Fitting a minibinder to the right origin-binding protein

An oily patch bordered by charges poses an awkward chemical problem: a binder must cover the hydrophobic side chains while leaving their polar neighbors with water or a suitable partner. This site on the Salmonella enterica right origin-binding protein was such a surface, with phenylalanines and leucines set among lysines, arginines and acidic residues.

Target sequence: MINIFIWIDKHIEQKITVADIVKISGYSKRHLHNIFVQHSGKAVAEYIRLKKLQRASFFLKLTNLSVIEISERFNFDSPQTFSQVFKKYYAMTPMDYRKSTQWGKNIFFKDPSKKITSFMIL

Starting 83-residue binder: SEEEQIEVIELLIDLLDYMDDEPELFDEARKKELKELIDIIDKEHSIEKSKRKYAGDNKELNEKMEKLMRKHYERLERERRRQ

Predicted structure:
Amino acid sequence: MINIFIWIDKHIEQKITVADIVKISGYSKRHLHNIFVQHSGKAVAEYIRLKKLQRASFFLKLTNLSVIEISERFNFDSPQTFSQVFKKYYAMTPMDYRKSTQWGKNIFFKDPSKKITSFMIL
Amino acid sequence: SEEEQIEVIELLIDLLDYMDDEPELFDEARKKELKELIDIIDKEHSIEKSKRKYAGDNKELNEKMEKLMRKHYERLERERRRQ
Repeated sequence: MINIFIWIDKHIEQKITVADIVKISGYSKRHLHNIFVQHSGKAVAEYIRLKKLQRASFFLKLTNLSVIEISERFNFDSPQTFSQVFKKYYAMTPMDYRKSTQWGKNIFFKDPSKKITSFMIL
Repeated sequence: SEEEQIEVIELLIDLLDYMDDEPELFDEARKKELKELIDIIDKEHSIEKSKRKYAGDNKELNEKMEKLMRKHYERLERERRRQ
């Protein structure tokens, strides 16, 4: 059986449709829905969108790529759509996230020069 | 919570794997900041583990931390040899 989640990770910078996953897995849309809800609590399309956002957050913190370039890399319809969706899930714009001490949705890391804090500060 | 600590460690493992796939895209200054962050997390984990010396360990947390540090040092060694 193909590991659908590994396949998604390998193709995350490409457009991925539910039809693509149906084709590679041989599962029905209904069965895929059940698999993804059980695994993540999310429908297939939302799971993929969240994985794209997570990867984009790495690029915001660890590269000098522009918000436009990151949006294009992960196949968002526009930089405005990317910013809107990112803000919905991260509670700040991509640019604000890049400048912040936040890593991930609920994780804050302090400037090492001030004091060591739990990497679980939320 | 230990569950949140595991989530952070898994995110960092994924990040290191992703950086191995496309190392040329990542800023060297940012890689240095990540290296320092991982070392801080390792130190904090070791301190917390010492405080719970006889209360029992979270095996999943410890295994994930060991995996993170293995990947971290292996990557640093590869980069050192290529320079």

All structures and binding effects here were predicted by computation, and none was measured in a laboratory. Each mutant was built on and compared with the reference, meaning the best design up to that point. Substitutions always refer to the binder.

1. E4->D shortened a first-helix residue resting on target M120, and L34->I reshaped a second-helix residue touching target L62. Introducing the pair lowered predicted affinity, and the reference stayed. The mutant could not be placed reliably on the target. Shorter reach or branching near the helix backbone may have hurt, but the two were not separated.

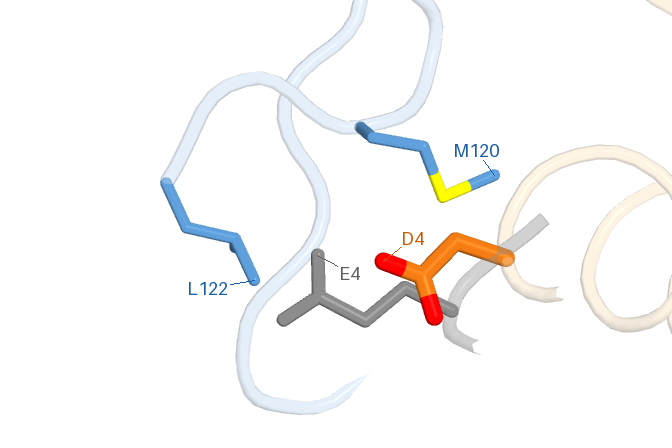
E4->D overlaid on the earlier pose near target M120 and L122, with the old side chain gray, the new one orange and target residues blue. Dashes in these pictures mark polar contacts in a single prediction; only those that persist from model to model count as bonds in the text.

2. E22->H and D27->G altered the loop between those helices. E22 had formed a salt bridge with target R73 while sitting near the like charge of target E13, and D27 had hydrogen-bonded to target L62, backbone to backbone. The predicted effect was detrimental, and the pair was dropped. No dependable binding geometry emerged; a lost charge pair or a floppier loop could have been responsible.

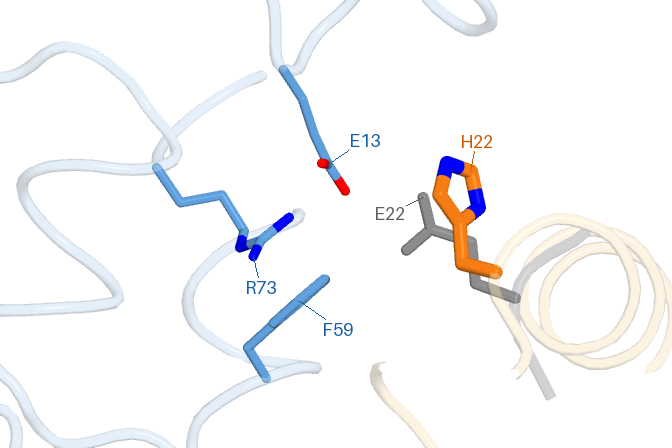
E22->H with target E13, F59 and R73.

3. L25->Q and F26->W changed adjacent loop residues. L25 had grazed target F59, T63 and R73, while F26 lay against target L62 and T63. Predicted affinity was severely compromised, so neither was kept. With the binding mode uncertain, added polarity at 25 and a larger ring at 26 were both plausible causes.

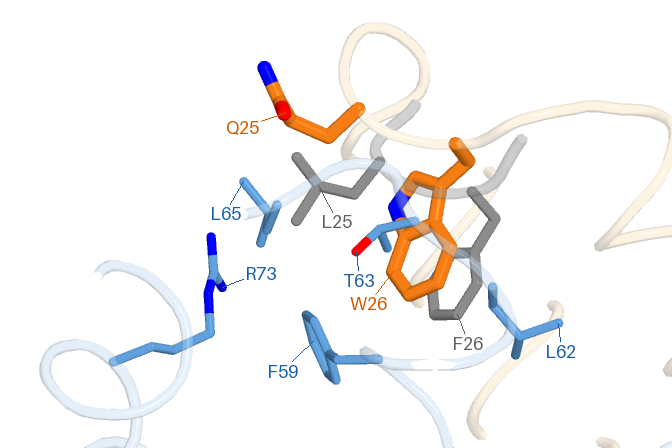
L25->Q and F26->W with target F59, L62, T63, L65 and R73.

4. E44->Q and E48->K removed negative charge from the second helix. E44 had brushed target I116 and F119, and E48 had no consistent partner. The modelled outcome was a loss, leaving the reference in place. The mutant's position was uncertain, and such sparse original contacts did not explain why.

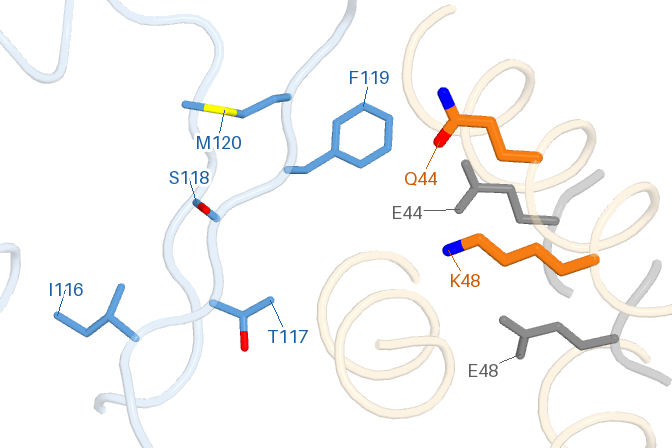
E44->Q and E48->K with target I116, F119 and M120.

5. R30->G and E44->A trimmed the second helix's side chains. R30 had leaned on target K61 and L62 and hydrogen-bonded to the K61 backbone; E44 had only skimmed the target. Together they raised predicted affinity, and this mutant became the reference. G30 just reached target L62, and A44 grazed target P112 and S113. The binder shifted, bringing its L15 against target F59 and breaking D27's backbone bond. Smaller side chains may have let it settle better, though neither could be credited alone.

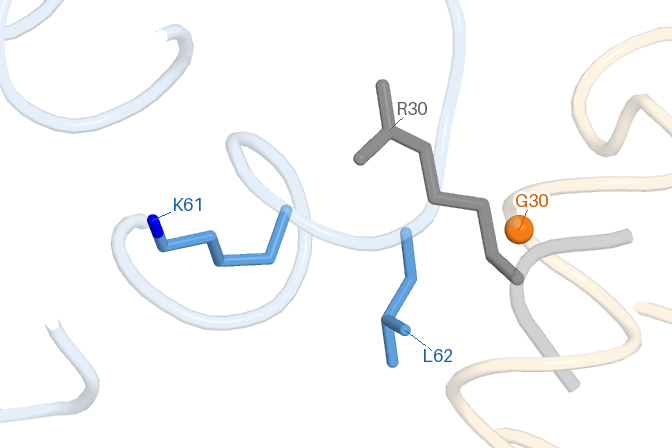
R30->G with target K61 and L62.

6. L25->I and I40->K came next. L25 now touched target T63 and L65 and shared a backbone hydrogen bond with target N64, while I40, in the second helix, lightly met target P112. The expected effect was strongly detrimental, and the reference stood. No reliable complex was modelled, so this mutant alone could not distinguish the loop change from the added charge.

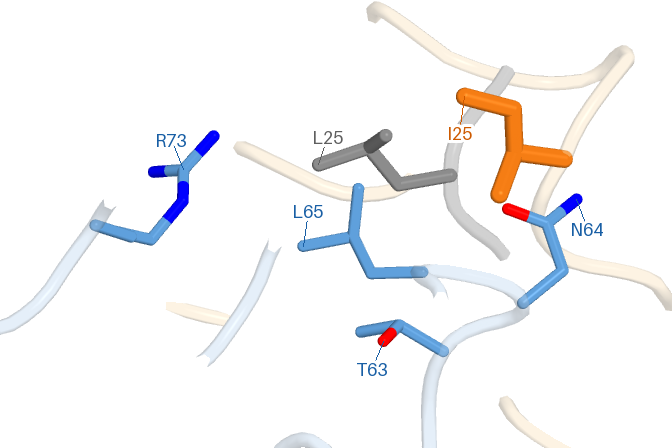
L25->I overlaid on the earlier pose near target T63, N64, L65 and R73.

7. E22->L replaced the loop carboxylate that paired with target R73. Computed affinity was compromised, and the glutamate stayed. Leucine found no lasting partner, the binder shifted, and its V8 lost touch with target M120. This single substitution suggested that the salt bridge mattered, consistent with the loss in mutant 2.

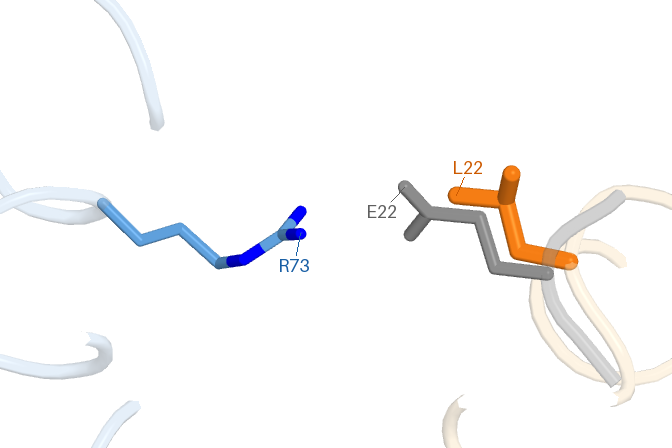
E22->L with target R73.

8. D27->T changed a loop residue that by now had no regular target contact. The predicted outcome was an improvement, making this the new reference. T27 restored the backbone bond to target L62 and nestled against target T63 and N64, although binder L25 lost its bond to N64. A small, uncharged side chain probably suited this close approach better than aspartate, without glycine's flexibility.

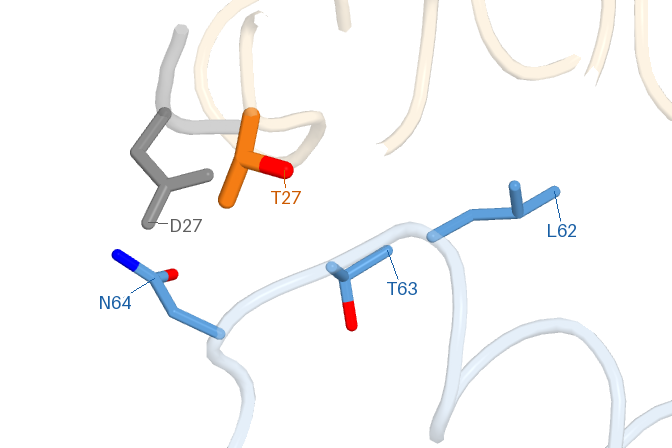
D27->T with target L62, T63 and N64.

9. V8->Q replaced a first-helix residue grazing target F119, and F26->Y added a hydroxyl to the ring lying on target L62 and T63. The pair left predicted affinity about the same and was not adopted. Q8 met target L122, and Y26 kept the ring's partners. Elsewhere, binder L34 reached target W103, and Y18 packed against target R55 as L11 left it. These exchanges may have balanced out.

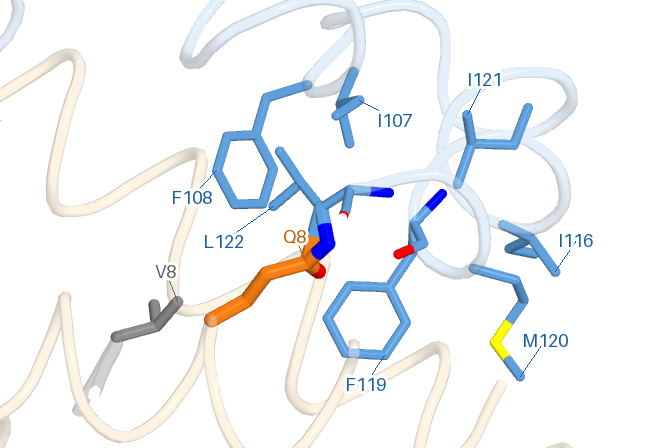
V8->Q with target F119, M120 and L122.

10. E36->T altered a second-helix residue in marginal contact with target K110. No real effect on affinity was expected, and the reference remained. T36 had no steady partner, binder I41 left target F119, and binder E22 neared target E13. The glutamate at 36 apparently contributed little.

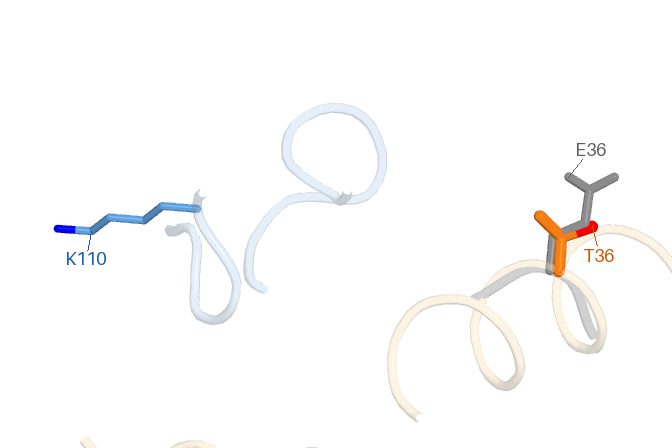
E36->T with target K110.

11. L25->I was tried alone, at a point when the leucine rested on target L65. Predicted affinity improved, and the mutant became the reference. I25 touched target T63 as well as L65 and regained the backbone bond to target N64, while binder I41 lost target F119. Isoleucine's branching may have favored a loop shape suited to that bond. This cast suspicion on I40->K in mutant 6, although that design also lacked T27.

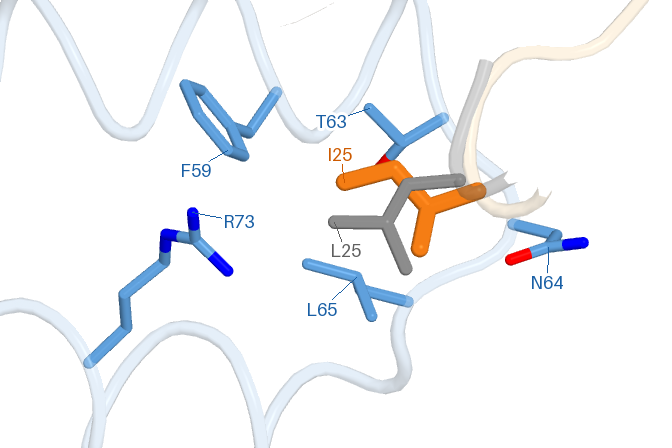
L25->I with target F59, T63, N64, L65 and R73.

12. T27->S removed a methyl group from the residue lying along target L62, T63 and N64, while E33->A shortened a second-helix residue that touched and hydrogen-bonded to target W103. The computed outcome was essentially no change, and neither was kept. S27 retained the backbone bond but lost the packing, and A33 touched W103 without bonding to it. Either those losses cost little or binder V8's new contact with target F119 offset them.

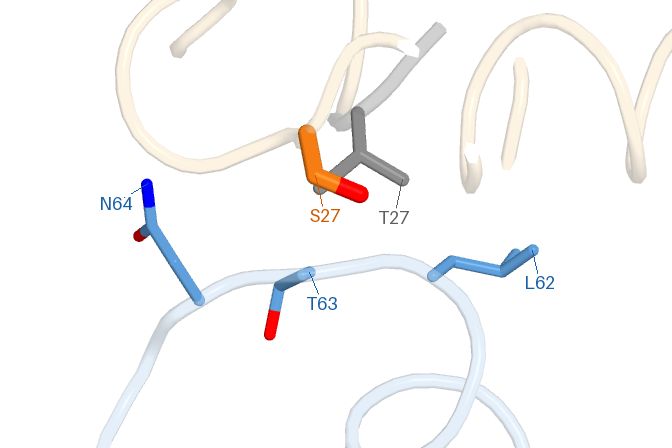
T27->S with target L62, T63 and N64.

13. G30->W and A44->V enlarged two second-helix residues. G30 had skimmed target K61 and L62, and A44 sat against target P112. Introducing them sharply lowered predicted affinity, so both were discarded. The mutant had no trustworthy placement. Crowding seemed likely, mirroring the gain from trimming these positions, but either substitution could have caused it.

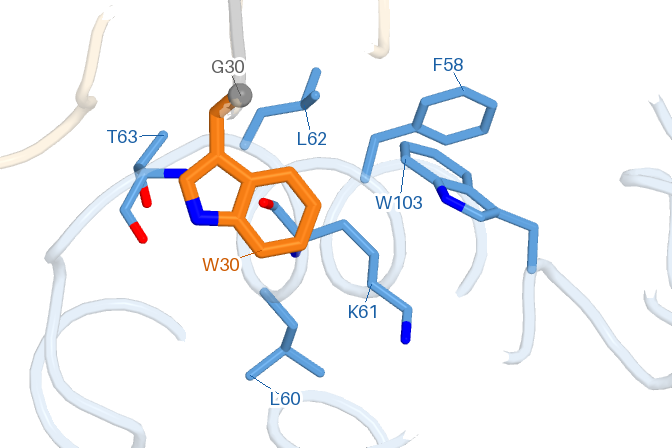
G30->W overlaid on the earlier pose near target K61, L62 and W103.

14. L15->I reshaped a first-helix residue touching target F58 and L62, and I40->N made a contact with target P112 polar. The predicted effect was negligible, and the reference held. The binder shifted, with I15 meeting target F58 and F59 and N40 finding no regular partner. Position 40 thus seemed not to need a hydrophobe, so any harm from lysine there more likely came from its charge or length.

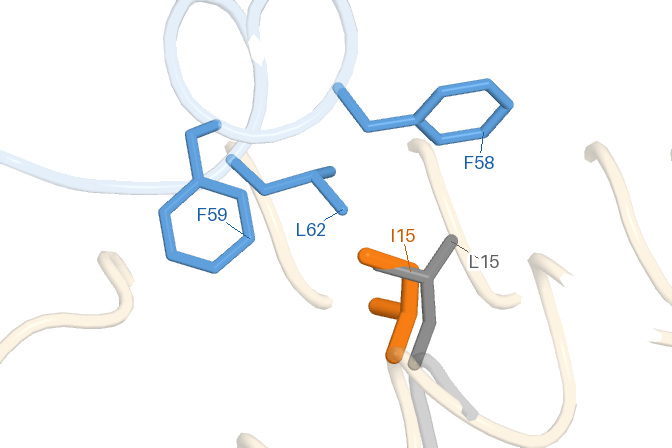
L15->I with target F58, F59 and L62.

15. Y18->E replaced a first-helix tyrosine that hydrogen-bonded to target E13 and R55 and lay against target E13 and F59. It came with A29->K, at a second-helix position with no steady contact. Modelled affinity improved, and both entered the reference. E18 formed a salt bridge with target R55 and still touched F59, despite the nearby negative E13. K29 found no partner, while binder L37 gained target W103. The salt bridge was the likelier cause, though the substitutions were never separated.

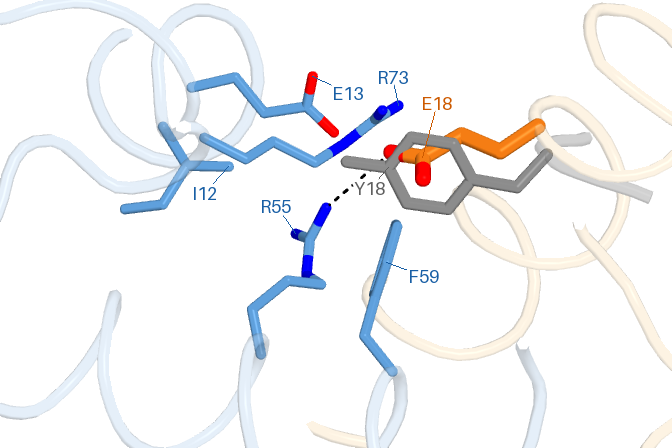
Y18->E with target E13, R55 and F59.

16. D14->S removed a first-helix carboxylate paired with target K10 and R55. The predicted outcome was little change, and D14 stayed. Serine made only glancing contact with R55. Perhaps these salt bridges added little once binder E18 also engaged that arginine.

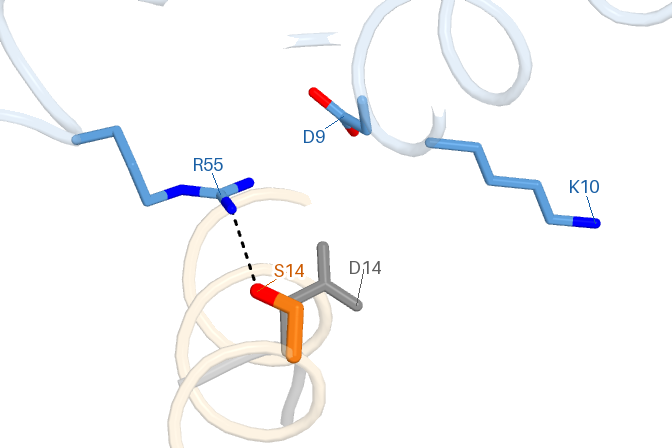
D14->S with target D9, K10 and R55.

The best design overall was mutant 15, carrying Y18->E, L25->I, D27->T, A29->K, R30->G and E44->A. It was predicted to bind far better than the start, with a confidently modelled interface.

Final sequence: SEEEQIEVIELLIDLLDEMDDEPEIFTEKGKKELKELIDIIDKAHSIEKSKRKYAGDNKELNEKMEKLMRKHYERLERERRRQ

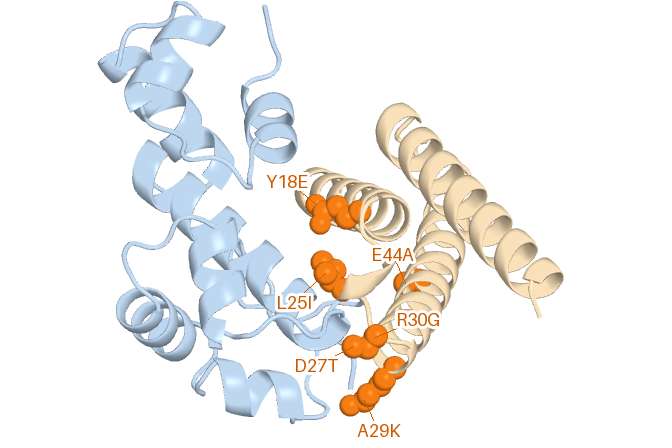
The final complex, with the target pale blue, the binder pale orange and side chains that differ from the start as orange spheres.

The predictions favored a hydrophobic center, with binder L11, L15, L34 and L37 covering target F58, F59, L62, W103 and F119. The binder's loop did best with isoleucine at 25, phenylalanine or tyrosine at 26, and threonine or serine at 27, lying along target L62 to L65 with backbone hydrogen bonds. At the rim, they favored a carboxylate at 22 for target R73, and probably another at 18 for target R55. Binder D14 and E33 made polar contacts but appeared replaceable.

They also favored keeping binder positions 30 and 44 small and argued against removing the charge at 22. Tryptophan at 26 or 30 and lysine at 40 looked worth avoiding, although each was tried only alongside another substitution.